A binder for this NUDIX hydrolase faces a surface of mixed chemistry, where oily side chains lie among charged ones on helices and neighbouring loops. Covering the oily parts is favorable, but any polar group that loses its water along the way needs a new partner. The candidate here is a helical minibinder of 77 residues. All structures and binding effects below are computed rather than measured, so they may be mistaken.

The target sequence: MLRPRPVEQSCVVPYRMTETGMEFALITSRNTGRWIVPKGTVEPNMTPAASAAKEALEEAGLLGETGTEPLGEYFYSKFGRVYRVEIYPLLVTRELDDWDEKRFRKREWVGAADALFRITETLVQDAIRLLAETDGHIASPPR

The starting binder: ETDREFAERAVRLMDEALRLGLARTPASREFFRRFRRQFREALRSGVTGRRGRRIRRIYSAQLRVLEREVRRAEAAQ

The predicted pose of the binder on its target:
């Protein structure tokens, strides 16, 4: 028999270019305070990229240009369910001072080395490295 | 590597990361200092048994990443 389908999730790696290099926006999880990227379940009527952009707005107060191609994907299990997470780049163009989940989450901009230290999901780390190594060009849509 | 040696290495790597400027913002520096303080406190209170194994399990991979970034930063000086 076929196995149950995974719960579909998506996340973004929010980044920006600064004079001193690329920076990544990280947030804390609500439950454990771990440093993570914005992530949520893919809404039935949304693309994974659009759904992840919505999570970035709600969880992190970040708006920008979400790539249409994932940088990667990973799977995890929790409470007997399997989750599939697609990873998308988000080039941040606006950072809100007030957002839906501000009182529950911290948001920090950090360089690549710090982001790689805090993020524990290896496929998210790979996406961070890829963005940093290509100065975001892997994520840039055609003009 | 013992649990004590692990915690000592974590403190050294945090010191090196701070010295090398890997924590570029005040908030990031405070995060690294707070993390270092946690390991220093663990060393004082004893990093043994179930608690010591849990700390090592949780943070082993992160410290390998940090060590690589520290080495990369040293090579670029």
């Amino acid at each position: 028999m076929l196995r149950p389908r995974p719960v579909e999730q998506s996340c973004v790696v929010p980044y920006r270019m600064t004079e001193t290099g690329m920076e990544f926006a990280l947030i804390t999880s609500r439950n454990t305070g771990r440093w993570i990227v914005p992530k949520g379940t893919v809404e039935p009527n949304m693309t994974p990229a659009a759904s992840a952009a919505k999570e970035a707005l709600e969880e992190a107060g970040l708006l920008g240009e979400t790539g249409t191609e994932p940088l990667g994907e990973y799977f995890y299990s929790k409470f007997g369910r399997v989750y599939r997470v697609e990873i998308y780049p988000l080039l941040v163009t606006r950072e809100l001072d007030d957002w839906d989940e501000k009182r529950f989450r911290k948001r920090e901009w950090v360089g690549a080395a710090d982001a790689l230290f805090r993020i524990t999901e290896t496929l998210v780390q790979d996406a961070i490295r890829l963005l940093a190594e290509t100065d975001g060009h892997i994520a840039s849509p055609p003009r | 590597e013992t649990d004590r040696e692990f915690a000592e290495r974590a403190v050294r790597l945090m010191d090196e990361a701070l010295r090398l400027g890997l924590a570029r913002t005040p908030a990031s520096r405070e995060f690294f200092r707070r993390f270092r303080r946690q390991f220093r406190e663990a060393l004082r209170s004893g990093v043994t048994g179930r608690r010591g194994r849990r700390i090592r399990r949780i943070y082993s991979a992160q410290l390998r990443v940090l060590e690589r970034e520290v080495r990369r930063a040293e090579a670029a000086q």

Each variant is built on the best design so far, the incumbent, and compared with it. Mutations always refer to the binder. The first incumbent is the starting design, which has no reliable placement on the target.

Gln62Phe, in helix 3, underperforms in silico. A flexible polar amide gives way to a large aromatic ring, which offers more hydrophobic surface but needs more room. Neither version docks convincingly, so no particular contact can be blamed, and glutamine stays.

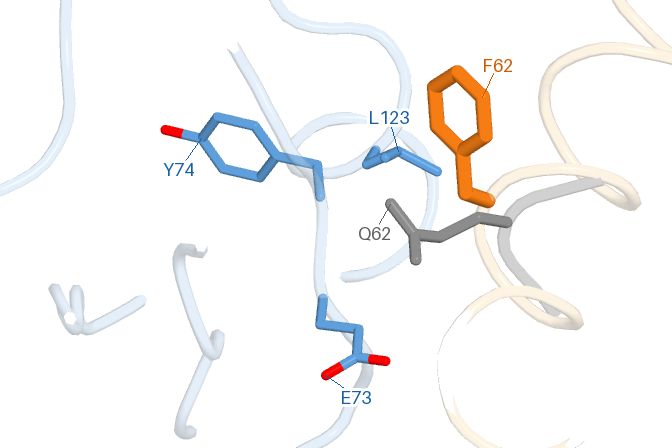
Gln62Phe with the old side chain in gray, the new one in orange and target Glu73, Tyr74 and Leu123 in blue, the old binder laid onto the new pose. The close-ups each come from a single predicted structure, whose polar contacts are dashed; some don't hold up in repeat predictions, and the text doesn't count them.

Leu22Phe, in a binder loop, is predicted to impair binding. The position remains hydrophobic while trading a branched side chain for a flat, bulkier one. The binder's placement is still uncertain, and the mutation is dropped.

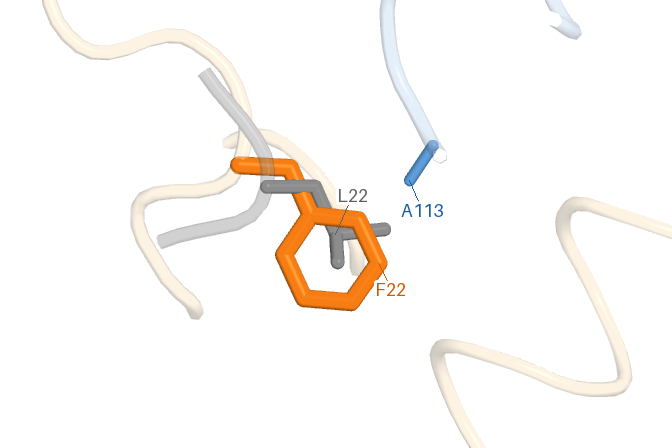
Leu22Phe, shown with target Ala113.

Phe32Leu makes the opposite exchange in helix 2 and is predicted to diminish binding. Removing the ring reduces the surface available for packing, though without a dependable pose there is no telling what it would pack against.

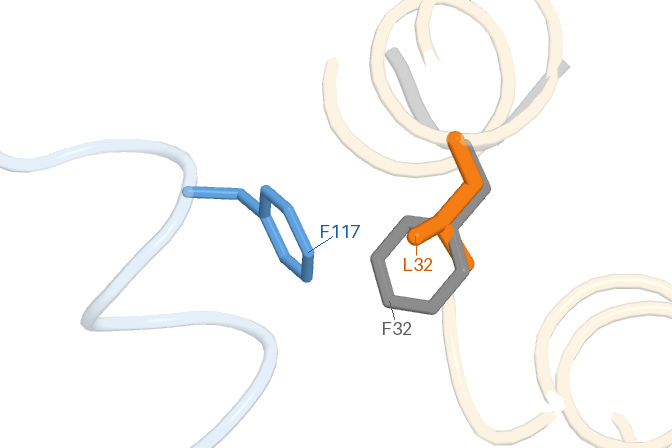
Phe32Leu and target Phe117, with the old binder overlaid on the new pose.

With Phe35Trp, also in helix 2, the design underperforms in silico. Tryptophan preserves the aromatic character and enlarges the ring system, but no settled binding mode emerges. Phenylalanine is retained.

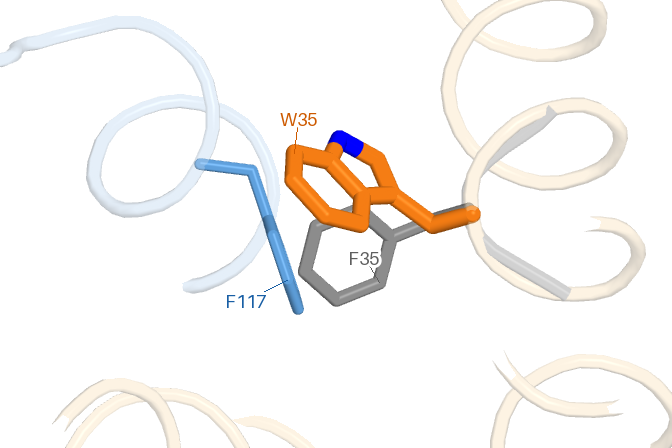
Phe35Trp and target Phe117, with the old binder superimposed on the new pose.

Ser28Asp is predicted to impair binding. It puts a negative charge in place of a small neutral hydroxyl early in helix 2. There are no trustworthy contacts to explain the decline, and serine remains.

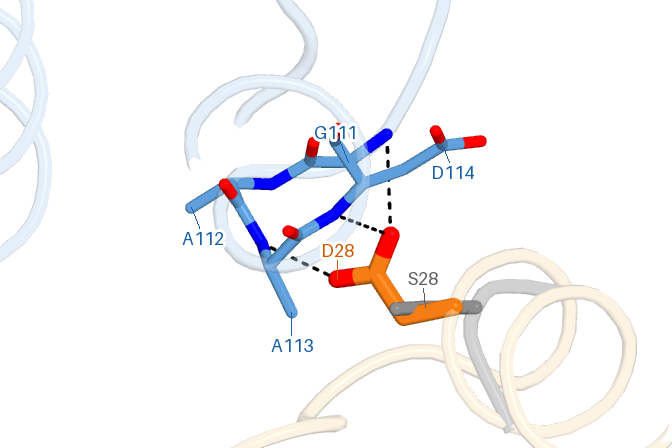
Ser28Asp with target Gly111, Ala112, Ala113 and Asp114, the old binder laid onto the new pose.

In helix 3, Leu66Gln is predicted to diminish binding. An amide is generally costlier to bury than a hydrocarbon, which could matter here, but both designs lack a defined position on the target. The incumbent keeps its leucine.

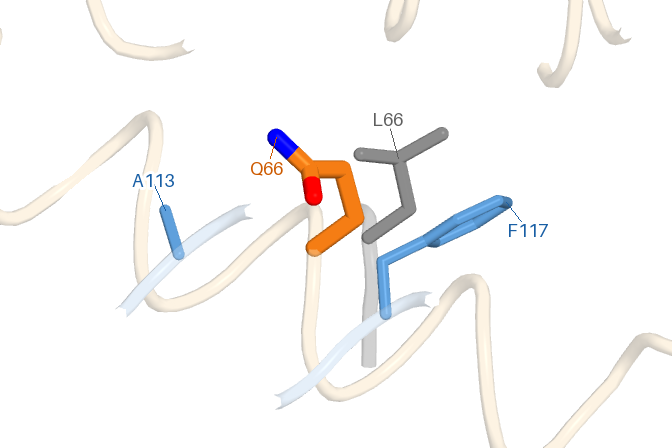
Leu66Gln, shown with target Ala113 and Phe117.

The loop mutation Arg24Leu leaves predicted binding about where it was. Exchanging a positive charge for a hydrophobic group does nothing to settle the docking, and the change is not adopted.

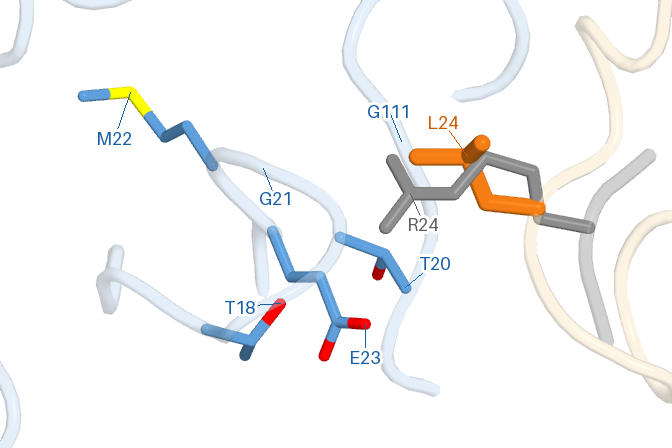
Arg24Leu with target Thr18, Thr20, Gly21, Met22, Glu23 and Gly111.

Phe31Trp + Phe35Arg + Gln62Phe, spanning helices 2 and 3, underperforms in silico. It enlarges one ring, replaces another with a charge and repeats the earlier substitution at position 62. That substitution was unfavorable alone, but each mutation's share cannot be separated here, and the pose stays unresolved. The set is discarded.

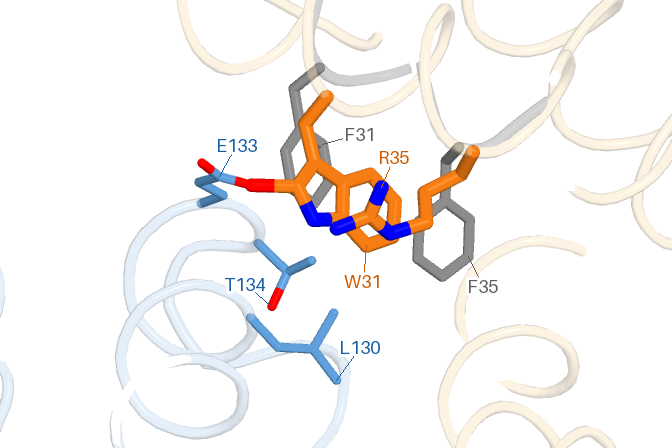
Phe31Trp and Phe35Arg with target Leu130, Glu133 and Thr134, the old binder overlaid on the new pose.

Arg68Lys, in helix 3, performs about as well as the incumbent in silico. Both side chains are long and positively charged, and neither gives a credible complex. Arginine stays.

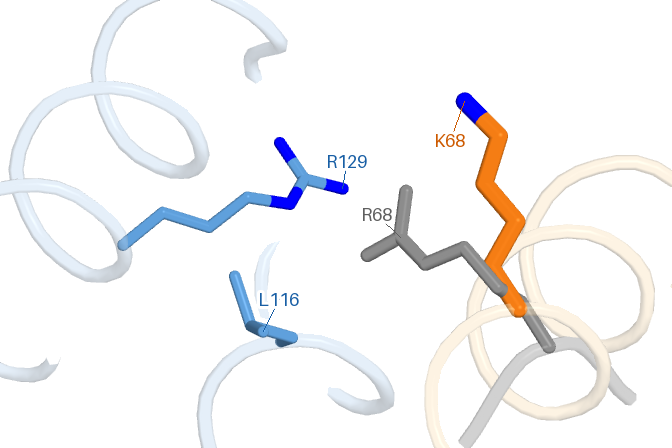
Arg68Lys, shown with target Leu116 and Arg129.

Ser28Tyr makes little difference to predicted binding. The hydroxyl in helix 2 now sits at the end of a large ring, yet the binder still finds no definite seat, so the incumbent stands.

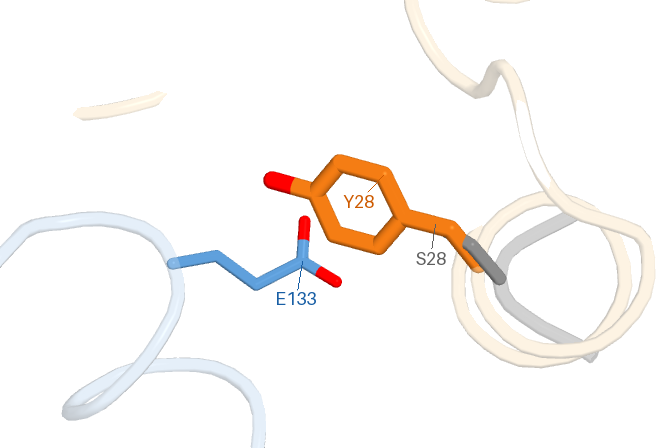
Ser28Tyr and target Glu133, with the old binder superimposed on the new pose.

With Phe32Trp, predicted binding is essentially unchanged. Since leucine fared worse here, this helix 2 position may prefer an aromatic ring, although no reliable contacts support that inference. The starting design remains the incumbent.

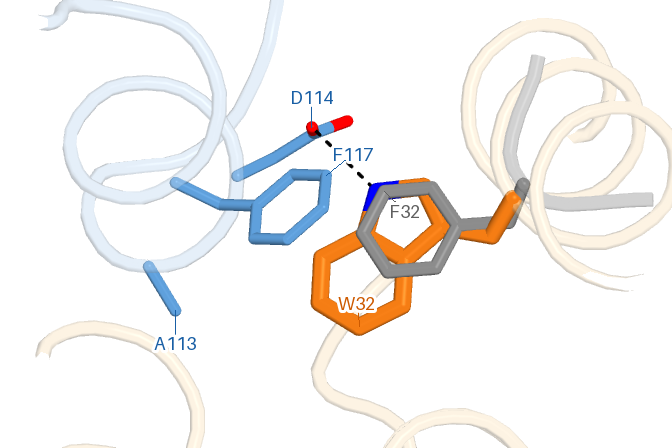
Phe32Trp with target Ala113, Asp114 and Phe117.

Gln62Ala is predicted to boost binding greatly. The binder now takes up a well-defined pose, in which Ala62 on helix 3 rests against target Leu116 and Phe117. A likely reading is that a lone methyl group lets the helix approach this hydrophobic patch closely. Glutamine is longer and polar, and phenylalanine, though hydrophobic, is probably too bulky. Ala62 is carried forward in the new incumbent.

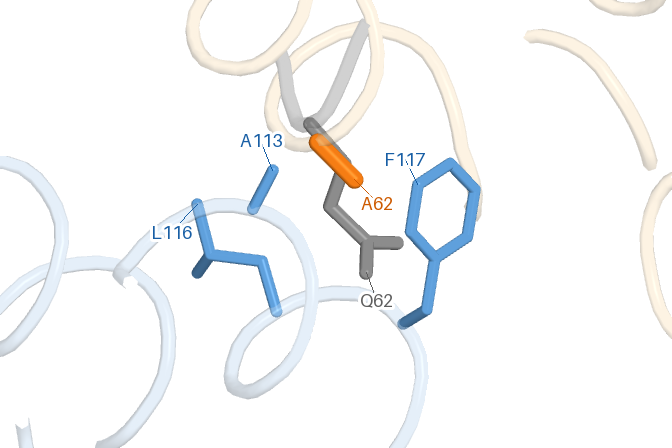
Gln62Ala with target Ala113, Leu116 and Phe117, the old binder laid onto the new pose.

With Glu69Tyr, further along helix 3, the modelled interface deteriorates sharply. In the incumbent, Glu69 hydrogen bonds to the backbone of target Ala112 and Ala113, and with tyrosine the pose becomes uncertain again. Those alanines begin a target helix, where exposed backbone NH groups suit a negatively charged acceptor. A bulky neutral phenol is presumably a poor substitute, and glutamate stays.

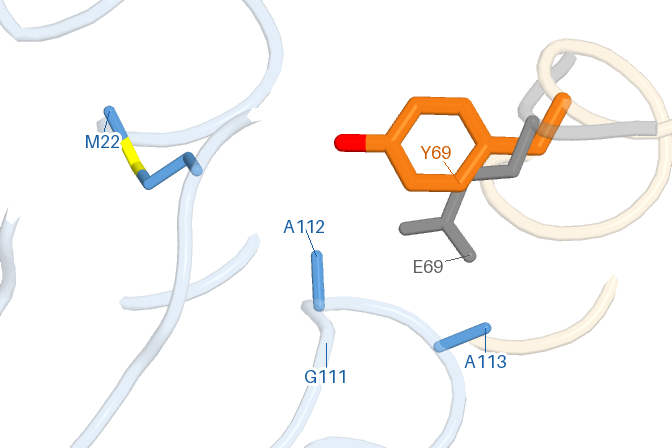
Glu69Tyr with target Met22, Gly111, Ala112 and Ala113.

Phe35Leu is predicted to impair binding severely. The incumbent's Phe35 lies against target Phe117, whereas the leucine variant no longer docks reliably and is rejected. Hydrophobicity alone seems insufficient here, and the reach and flat face of a ring may be what the contact needs. Tryptophan's earlier showing, albeit on the starting design, cautions against assuming that any ring will do.

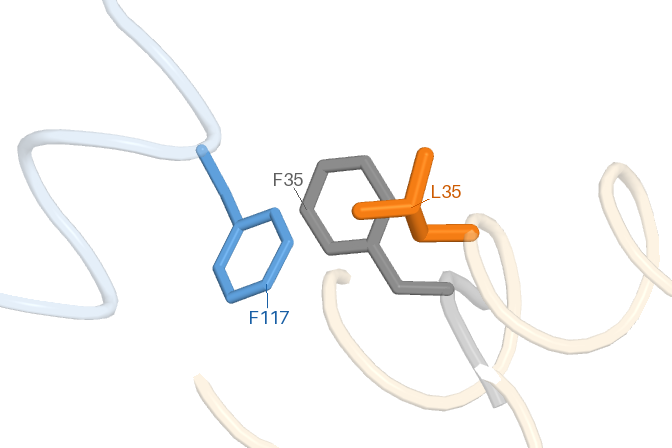
Phe35Leu, shown with target Phe117.

Glu69Arg underperforms in silico by a wide margin. The hydrogen bonds to the backbone of target Ala112 and Ala113 disappear along with the defined pose. Arginine is a positively charged donor, ill suited to facing backbone NH groups that are donors themselves. Taken with the tyrosine result, this suggests that the carboxylate is what matters, and Glu69 is kept.

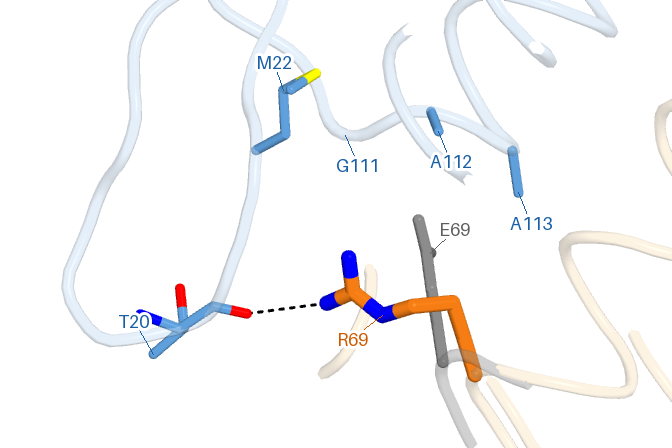
Glu69Arg with target Thr20, Met22, Gly111, Ala112 and Ala113.

Ala27Ser, in helix 2, is predicted to improve binding substantially. Alanine only grazes target Glu108 and Arg118, while serine hydrogen bonds to both. A hydroxyl can donate to a carboxylate and accept from arginine, so it suits this charged spot with little added bulk. Elsewhere, binder Ile58 gains packing against target Thr120 and a hydrogen bond from its backbone to target Gln125, so some of the benefit may come from a shift in how the binder sits. Ser27 joins the incumbent.

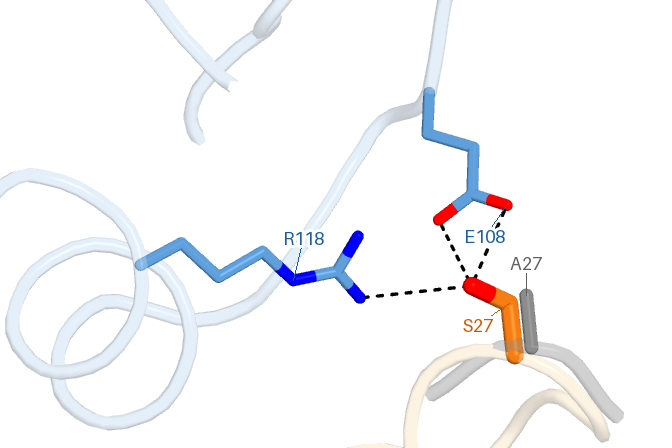
Ala27Ser, shown with target Glu108 and Arg118.

With Ile58Arg, in helix 3, the modelled interface improves. Arginine keeps the packing against target Thr120 and gives up the backbone bond to target Gln125, while forming hydrogen bonds to the backbone of target Phe117 and Ile119. Its hydrocarbon stem plausibly stands in for isoleucine as its tip reaches carbonyl oxygens, to which isoleucine's side chain can donate nothing. This variant becomes the incumbent.

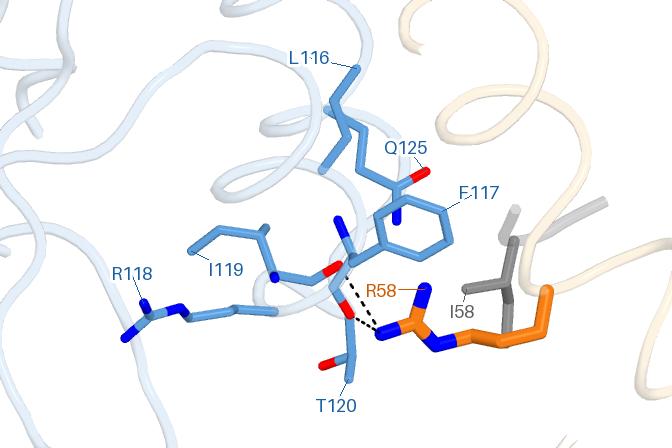
Ile58Arg with target Leu116, Phe117, Arg118, Ile119, Thr120 and Gln125.

Arg24Lys comes out about level with the incumbent in silico. The loop arginine leans on target Thr20 and forms a salt bridge with target Glu23. Lysine preserves the salt bridge and hydrogen bonds to the threonine instead. The trade appears even, and arginine is retained.

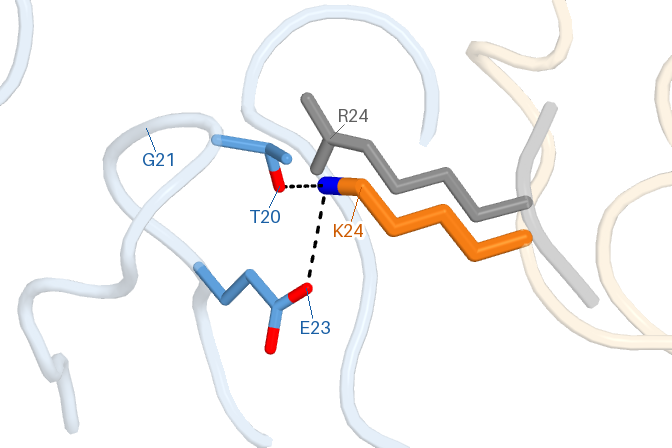
Arg24Lys with target Thr20, Gly21 and Glu23.

Met14Leu + Phe35Tyr + Arg68His outperforms the incumbent in silico. In helix 1, Leu14 touches target Phe117 as methionine did. In helix 2, Tyr35 keeps the ring contact with that same residue and adds a hydrogen bond to its backbone. In helix 3, His68 has no lasting partner on the target, so arginine's salt bridge to target Glu133 is gone. Binder Arg58 also loses its bond to the backbone of target Ile119. The tyrosine hydroxyl is an appealing explanation for the net gain, but no variant isolates it, and all three mutations are carried forward together.

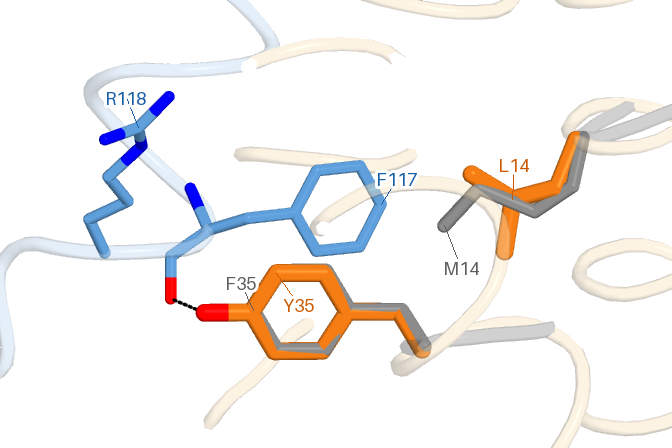
Phe35Tyr and Met14Leu, shown with target Phe117 and Arg118.

The best design overall is therefore Met14Leu + Ala27Ser + Phe35Tyr + Ile58Arg + Gln62Ala + Arg68His. It has a confidently modelled interface and is predicted to bind far better than the starting design.

Its sequence: ETDREFAERAVRLLDEALRLGLARTPSSREFFRRYRRQFREALRSGVTGRRGRRIRRRYSAALRVLEHEVRRAEAAQ

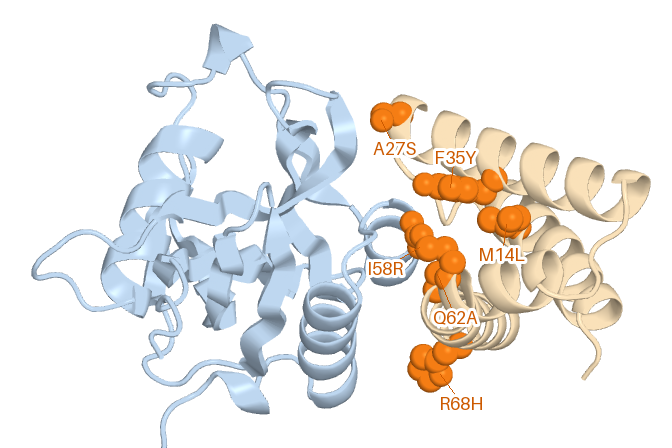
The whole final complex, with the target in pale blue, the binder in pale orange and the side chains that differ from the start as orange spheres.

The predictions favor a binder that closes around target Phe117 and its hydrophobic neighbours. Binder Leu14, Tyr35, Tyr59, Ala62 and Leu66 all contact that phenylalanine, while binder Val65 covers target Ala112, Ala113 and Leu116. Position 62 does best with a very small side chain, and position 35 with a ring the size of phenylalanine or tyrosine. Aromatic residues extend the contact, with binder Phe31 against target Trp35 and Arg118, and binder Phe32 against target Asp114.

Around this core, the predictions favor polar groups matched to specific partners, often in the target's backbone. These are a carboxylate at binder position 69 for the backbone of target Ala113, an arginine at 58 for the backbone of target Leu116 and Phe117, and a small hydroxyl at 27 for target Glu108. Charges further out look more negotiable, since position 24 accepts lysine and the salt bridge from position 68 is lost within a variant that improves overall. Binder Arg64 pairs with target Glu133 but also lies near the like charge of target Arg129, a balance that is untested. The changes to avoid, on this computed evidence, are bulk at 62, leucine in place of the ring at 35, and loss of the carboxylate at 69.